The starting design is an 82-residue helical minibinder, modelled against a recombinase zinc beta ribbon domain-containing protein from Bacillota, possibly a single domain of it. Its first helix lies along a target helix and the loop that follows, while its third helix and the loop before it meet the same face.

Target sequence: MSLLKGLIYCSKCGKKHKFKKRAKKHTYVCSTYDNYGANHCSRNQINEDEVLWLISGHFNIFEDEIDRSFIQDNISKIIGNPESEEVKVIYKNGEESIYSSSLIIR

Starting binder: DAFELLRRTFRRLQILMREVIAREGLSPNAGLEQFSPEDVEEIRRALRPDLEELIRQGVLFEGRPSGADFAAMARLQRLVQQ

Computed backbone of the complex, before any changes:
Amino acid sequence: MSLLKGLIYCSKCGKKHKFKKRAKKHTYVCSTYDNYGANHCSRNQINEDEVLWLISGHFNIFEDEIDRSFIQDNISKIIGNPESEEVKVIYKNGEESIYSSSLIIR
Amino acid sequence: DAFELLRRTFRRLQILMREVIAREGLSPNAGLEQFSPEDVEEIRRALRPDLEELIRQGVLFEGRPSGADFAAMARLQRLVQQ
């Protein structure tokens, strides 16, 4: 089951991300890029495991305690910025968590 | 994979913190700043090989990484700032 389906938006084009299962990993890519290619938007890939880890830290819970119900109860939306390589999680209480994929890779 | 090591190390930290909270009767939401120096050192010793490997891989630093605003990263960085 894709835990973050319907919650991720691309900051460049404003459209939702599509779920993509690659090998054993759950990822999400910009639907504009996926439908129309690089001339229309950026891939802006977001990895589910990185977002779940960020959420687990925010609530100080284990990752396996995060199910779809928990996500629907606590997460408002997720915004991926392909230009800054930042991902922002917006919680229903108005709080935010931000990570940069380049920071994790480094 | 450095991210996988980071996830596992943070999960081990969470487990160790829950054990101290239960043993010492602390609030379920207690942070490391509410732990005794002896308990923090116990956790640091238990995680030392993992923390050293994360430093070797360039994930953790004795100083804080620029631009990081992760609660999980902040907790791990606190343990290496000795």

All structures and outcomes here come from computation, and no affinity is measured.

The target's Trp53 is surrounded by the binder's Phe3, Leu6, Arg7 and Phe10 (first helix), Phe70 (loop), and Ala72 and Met73 (third helix). Farther along, the binder's Arg11, Gln14, Ile15 and Arg18 gather around the target's Phe62. Each round mutates the running best and is compared with it.

Round 1 changes glutamine 14 to lysine. The glutamine hydrogen-bonds to the backbone of target Ile61 and rests against Phe62. The variant ranks lower, and the model cannot place it with confidence. A long, charged lysine may be a poor substitute for the amide at that backbone contact.

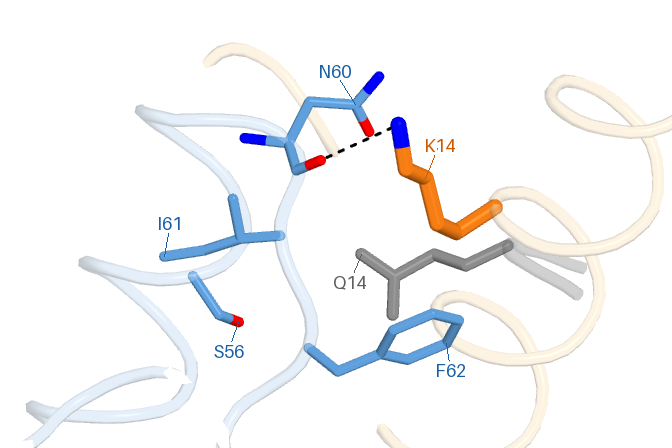
Glutamine 14 to lysine near target Ile61 and Phe62, with the old side chain gray, the new one orange and target residues blue. Dashes in these pictures mark polar contacts in a single prediction; only those that persist from model to model count as bonds in the text.

Round 2 takes arginine 7 to alanine. This arginine lies against target Trp53 and forms salt bridges with Asp49 and Glu63. Predicted affinity is far lower, and no reliable pose emerges. The starting design seems to depend on these contacts, which a methyl group cannot supply.

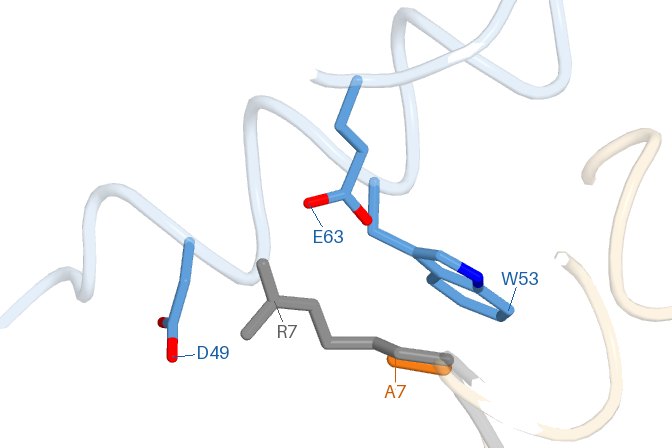
Arginine 7 to alanine, with target Asp49, Trp53 and Glu63.

Round 3 combines glutamate 4 to aspartate, arginine 18 to glutamate and arginine 75 to methionine. Glu4 sits near the like-charged target Asp49, Arg18 touches Phe62 and pairs with Glu65, and Arg75 touches Asn60 and hydrogen-bonds to the Gly57 backbone. By the model, the variant is much less likely to bind. Its placement is uncertain, plausibly because an acid would now face Glu65 and methionine cannot donate the hydrogen bond.

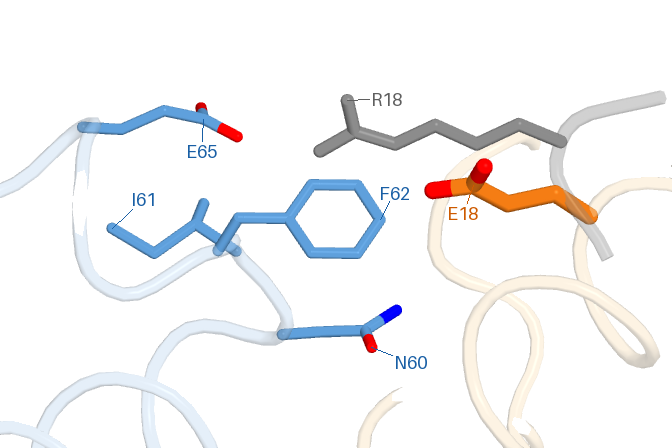
Arginine 18 to glutamate, near target Phe62 and Glu65.

In round 4 the mutations are asparagine 29 to tyrosine, in a loop with no steady target contact, and alanine 71 to lysine, where the alanine grazes target Gly57 and His58. The ranking is essentially unchanged, so neither is kept. Lys71 settles against Gly57 and the binder's N-terminus picks up contacts with target Ile105 and Arg106, apparently to little effect.

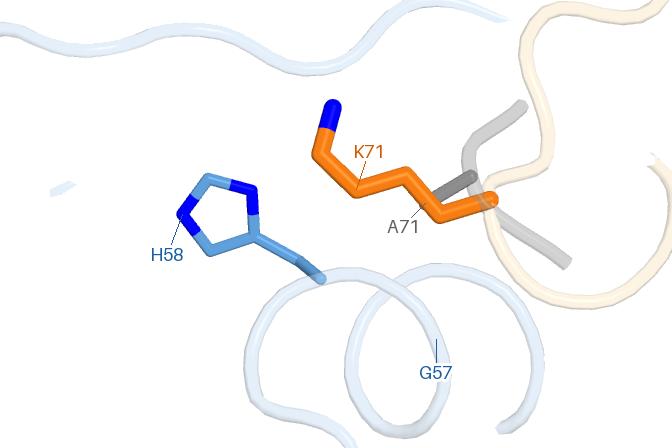
Alanine 71 to lysine, beside target Gly57 and His58.

Round 5 pairs arginine 7 to asparagine with phenylalanine 70 to tryptophan. The arginine bridges the target's Asp49 and Glu63, and the phenylalanine nestles among its Trp53, Leu54, Tyr99 and Ile104. The variant ranks far lower and has no dependable pose. Losing the arginine could be enough, as in round 2, so the tryptophan's effect is unclear.

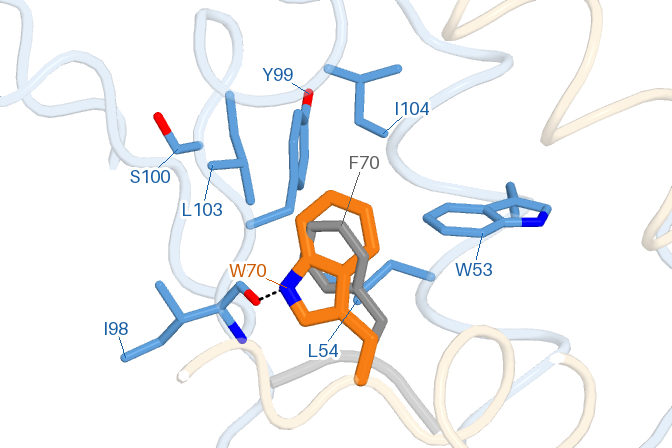
Phenylalanine 70 to tryptophan, among target Trp53, Leu54, Tyr99 and Ile104.

Round 6 brings arginine 11 to tryptophan, proline 65 to lysine and glycine 67 to isoleucine. Arg11 leans on target Phe62 and pairs with Asp64; the two loop residues make no lasting contact. Predicted affinity is lower, with the binder's position unresolved. Tryptophan cannot keep the salt bridge, though a change in loop shape could also contribute.

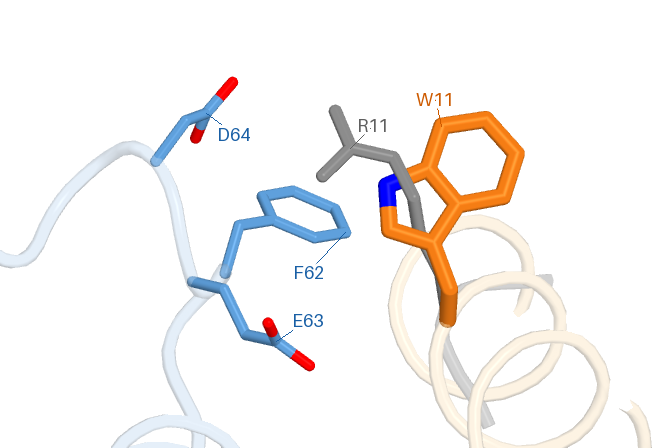
Arginine 11 to tryptophan, with target Phe62, Glu63 and Asp64.

Round 7 tries arginine 7 to tyrosine, phenylalanine 10 to leucine and alanine 72 to leucine. All three original residues touch target Trp53, with Arg7 also making its salt bridges and Phe10 covering Gly57. The design falls far down the ranking, and the model finds no convincing fit. Lost charge pairs and altered packing around the tryptophan are both plausible causes.

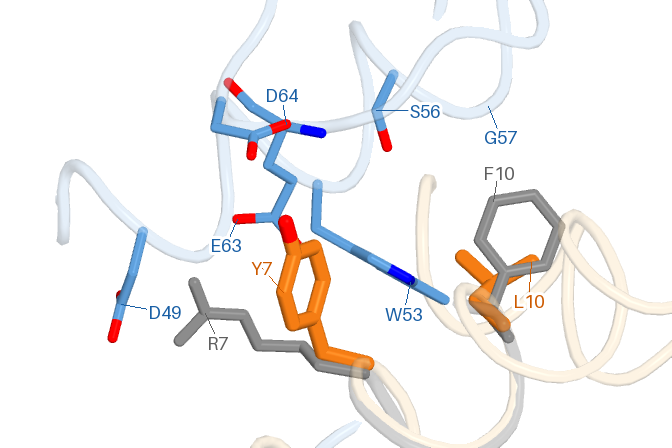
Arginine 7 to tyrosine and phenylalanine 10 to leucine, laid onto the earlier pose near target Asp49, Trp53, Gly57 and Glu63.

Round 8 makes leucine 6 to arginine, threonine 9 to isoleucine and glutamine 14 to arginine. Leu6 touches target Trp53, Thr9 has no steady partner, and Gln14 bonds to the Ile61 backbone. This variant is less likely to bind, by the model. Arg6 reaches target Trp53 and Leu103, and Arg14 keeps the backbone bond, but the binder shifts. Its Arg7 loses Asp49, Arg11 loses Asp64 and Phe10 leaves Gly57, which probably outweighs the new contacts.

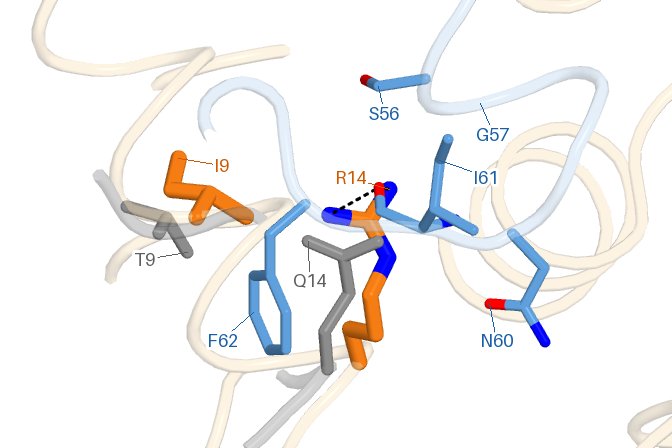
Glutamine 14 to arginine and threonine 9 to isoleucine, with target Asn60, Ile61 and Phe62.

Round 9 introduces phenylalanine 3 to leucine, phenylalanine 10 to methionine and aspartate 69 to tyrosine. Phe3 lies across target Asp49, Glu50, Trp53 and Ile104, Phe10 covers Trp53 and Gly57, and Asp69 just brushes Ile98. Predicted affinity is much lower, and no pose is trustworthy. Removing both rings beside Trp53 may cost too much packing, although no mutation is isolated.

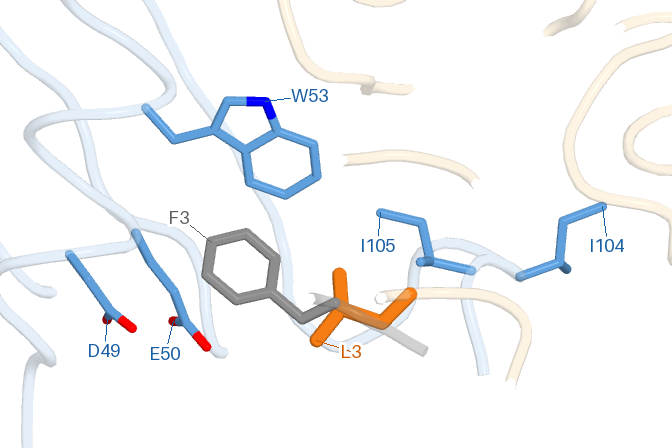
Phenylalanine 3 to leucine, near target Asp49, Glu50, Trp53 and Ile104.

Round 10 consists of glutamine 14 to tryptophan, glutamine 57 to tyrosine and phenylalanine 70 to isoleucine. Gln14 holds the target's Ile61 backbone, Gln57 in the second helix skims its Arg106, and Phe70 occupies the patch by Trp53 and Leu54. The result ranks far lower, without a settled pose. A bulky ring at position 14 might disrupt the backbone bond, but the other mutations could share the blame.

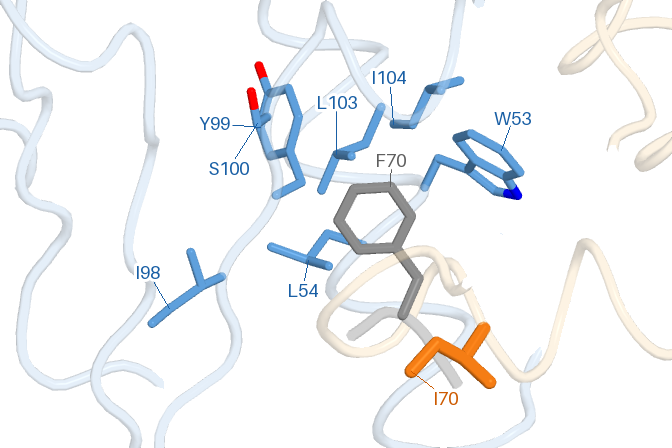
Phenylalanine 70 to isoleucine, with target Trp53, Leu54, Tyr99 and Ile104.

Round 11 changes phenylalanine 70 to asparagine and alanine 71 to glycine. The phenylalanine contacts target Trp53, Leu54, Tyr99 and Ile104, while the alanine only grazes Gly57 and His58. By the model, this design is far more likely to bind, and it becomes the running best. Asn70 touches Leu54, Gly71 skims Gly57, and the binder's Asp69 gains a backbone-to-backbone hydrogen bond with Ile98 in a target strand. The smaller side chain, the flexible glycine or both may let the loop reach that strand.

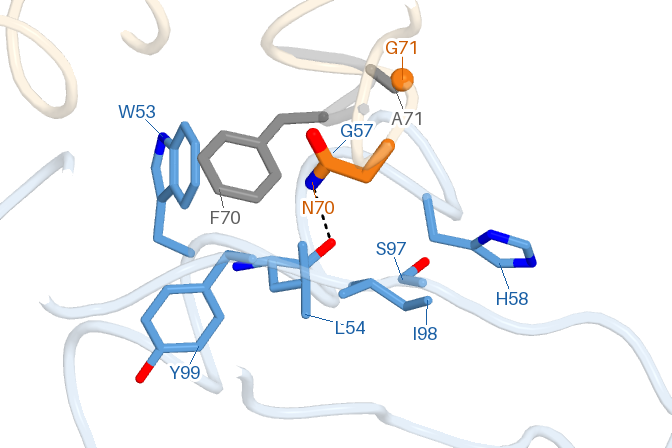
Phenylalanine 70 to asparagine and alanine 71 to glycine, near target Trp53, Leu54, Gly57 and Ile98.

Round 12 turns proline 65 to valine, at a loop position with no steady target contact. Predicted affinity is higher, and the mutation is carried forward. The valine makes no steady contact either, but the binder's Asn70 now touches target Ser97. The effect is probably indirect, with the loop settling differently once proline's ring is gone.

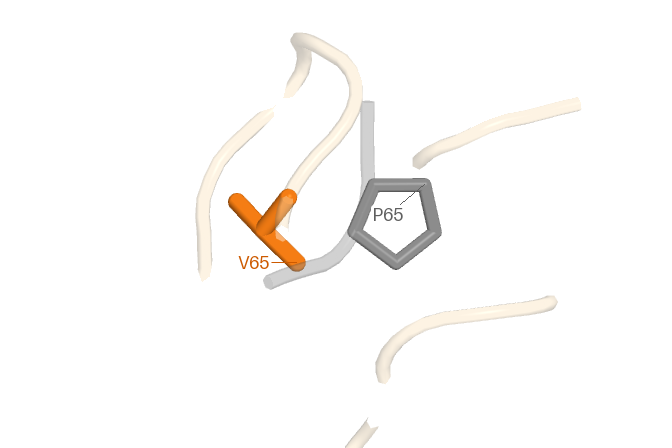
Proline 65 to valine, with no target residue close enough to draw.

Round 13 combines leucine 6 to valine, phenylalanine 10 to histidine and aspartate 69 to glycine. Leu6 rests on target Trp53, Phe10 on Gly57, and Asp69 on Ile98, to which it is also backbone-bonded. The variant ranks about level, and the running best stays. Val6 still meets Trp53, His10 makes only glancing contacts, and Asn70 loses its hold on Ser97 and its hydrogen bond to Ile98. Gly69 keeps the backbone bond, which needs no side chain and may help explain the tolerance.

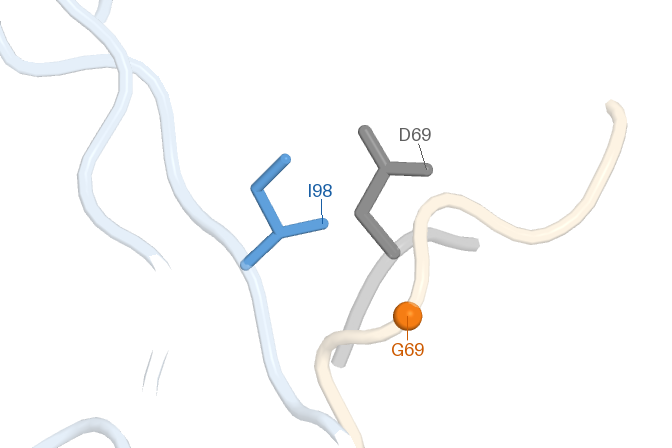
Aspartate 69 to glycine, beside target Ile98.

Round 14 tests phenylalanine 3 to lysine with arginine 7 to lysine. Phe3 covers target Asp49, Glu50 and Trp53, and Arg7 touches Trp53 while pairing with Asp49 and Glu63. Predicted affinity is far lower, and the model cannot dock the variant reliably. Since position 7 keeps its charge, the missing ring is the likelier cause. Positive charge alone seems insufficient at this acidic patch.

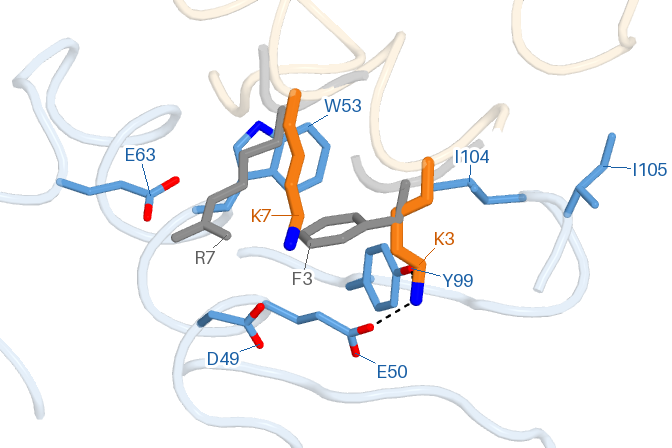
Phenylalanine 3 to lysine and arginine 7 to lysine, with target Asp49, Glu50, Trp53 and Glu63.

Round 15 changes alanine 72 to serine, where the methyl group sits against target Trp53. The design ranks far lower. Ser72 leaves the tryptophan and only brushes Gly57, while the binder's Arg7, Asp69 and Asn70 lose packing against target Glu63, Ile98 and Ser97, respectively. A hydroxyl appears poorly suited to this close, nonpolar contact.

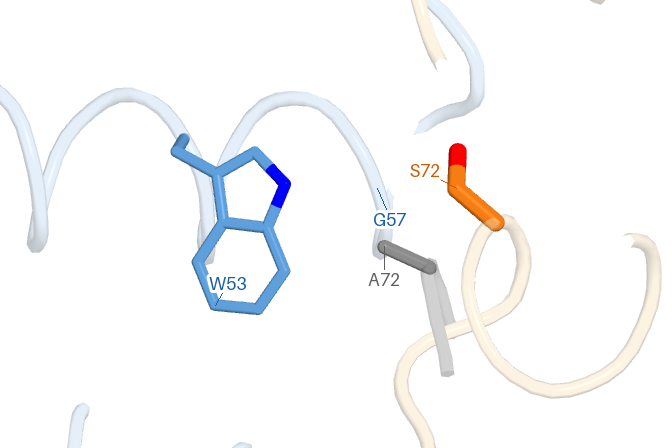
Alanine 72 to serine, with target Trp53 and Gly57.

Round 16 makes arginine 12 to lysine, isoleucine 55 to valine and aspartate 69 to glutamine. The first two are helix positions without steady target contacts, and Asp69 lies against target Ile98, backbone bonded to backbone. The variant is more likely to bind, by the model, and takes over as the running best. Gln69 keeps both interactions and the other two still have no partner, so the contacts do not explain the gain. Removing a negative charge near an acid-rich surface might help.

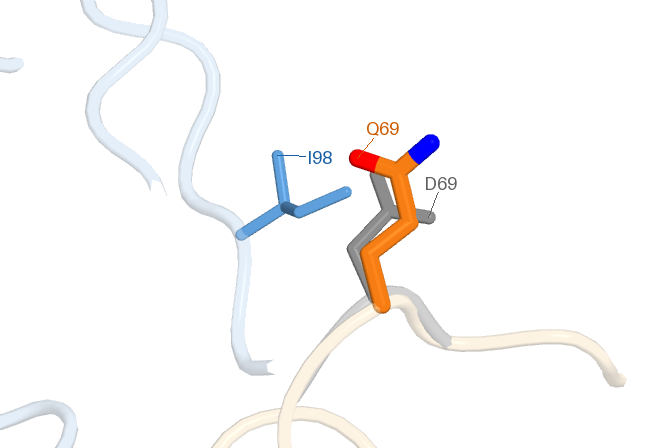
Aspartate 69 to glutamine, beside target Ile98.

Round 17 applies leucine 6 to proline, arginine 11 to leucine and alanine 72 to leucine. Leu6 and Ala72 touch target Trp53, and Arg11 contacts Phe62 and Asp64. The ranking drops sharply, and the binder's placement becomes uncertain. Each mutation could contribute: proline disrupts helices, Leu11 cannot form a salt bridge, and Leu72 may crowd the tryptophan.

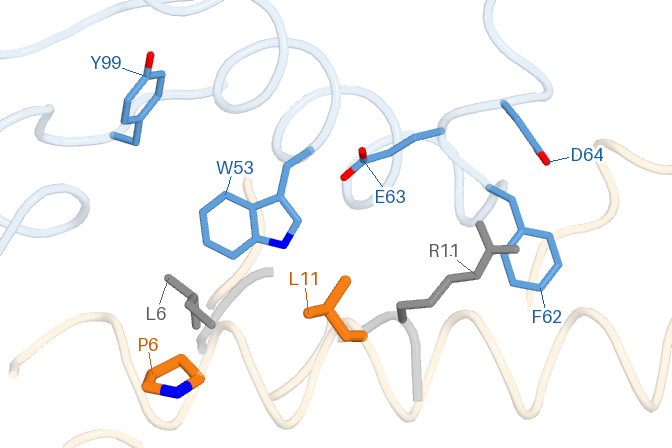
Arginine 11 to leucine and leucine 6 to proline, near target Trp53, Phe62 and Asp64.

Round 18 joins leucine 6 to arginine, glutamine 69 to tyrosine and asparagine 70 to phenylalanine. Leu6 touches target Trp53, Gln69 and Asn70 both hydrogen-bond to the Ile98 backbone, and Asn70 also meets Trp53, Leu54 and Ser97. Predicted affinity is much lower. The binder shifts, with Arg6 bonding to target Tyr99, Tyr69 moving to Asn60, and Phe70 lying on Trp53, Leu54 and Gly57. The Ile98 bonds disappear, Ala72 and Met73 leave Trp53, and Arg75 loses its bond to Gly57. The bulkier loop may no longer fit against the strand.

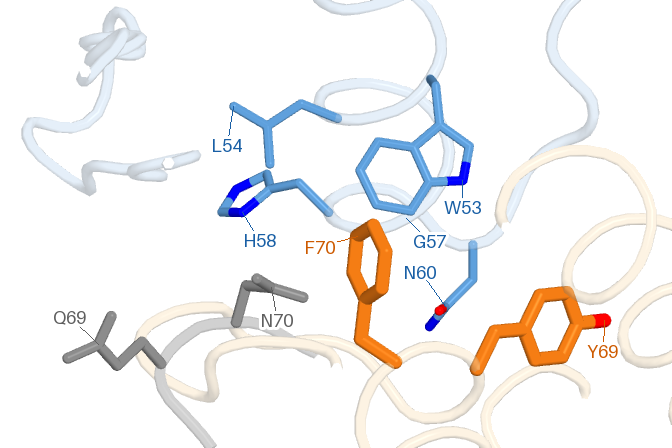
Asparagine 70 to phenylalanine and glutamine 69 to tyrosine, with the old binder laid onto the new pose near target Trp53, Leu54, Gly57 and Asn60.

Round 19 takes arginine 7 to alanine in the current running best, where the arginine touches target Trp53 and pairs with Asp49 and Glu63. The variant ranks about the same and is not adopted. Ala7 only grazes Trp53, and the binder's Glu4 is no longer close to the like-charged Asp49. The same mutation was very costly in round 2, which suggests that the remodelled loop now anchors the binder well enough to spare these salt bridges.

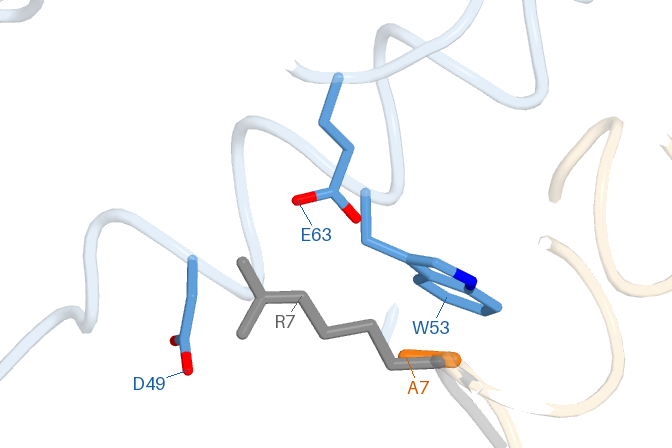
Arginine 7 to alanine, with target Asp49, Trp53 and Glu63.

The best design overall comes from round 16, and it ranks far higher than the start, with a confidently predicted interface. It carries Asn70 and Gly71 from round 11, Val65 from round 12, and Lys12, Val55 and Gln69 from round 16.

Final binder: DAFELLRRTFRKLQILMREVIAREGLSPNAGLEQFSPEDVEEIRRALRPDLEELVRQGVLFEGRVSGAQNGAMARLQRLVQQ

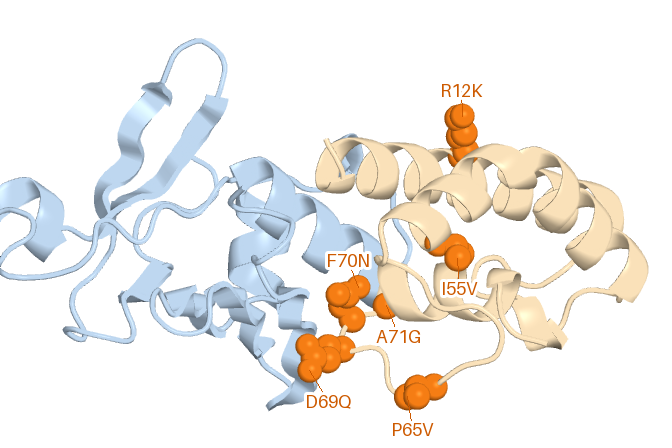
The final complex, with the target pale blue, the binder pale orange and side chains that differ from the start as orange spheres.

Against this target, the predictions favor nonpolar packing around its Trp53, supplied by the binder's Phe3, Leu6, Ala72 and Met73. Alanine at 72 has the clearest support, since serine alone is very costly. The ring at position 3 also looks worth keeping, though it is only ever changed alongside other residues. Valine at 6 and histidine at 10 are tolerated within one combination.

The predictions also favor a binder loop that hydrogen-bonds to the backbone of target Ile98. Asn70 with Gly71 gives the largest gain, and valine outperforms proline at 65. Position 69 can make its bond as aspartate, glycine or glutamine.

Around the target's Phe62, the favored design keeps the binder's Ile15 for packing, Gln14 for the Ile61 backbone, and Arg11 and Arg18 opposite Asp64 and Glu65. Its Arg75 bonds to the target's Gly57 backbone. Arg7 suits the target's Asp49 and Glu63, but appears dispensable in the final design. The changes to avoid are serine at 72, lysine at 14 and, on the evidence of combined mutations, aromatic bulk at 69 and 70, an acid at 18 and proline within the first helix.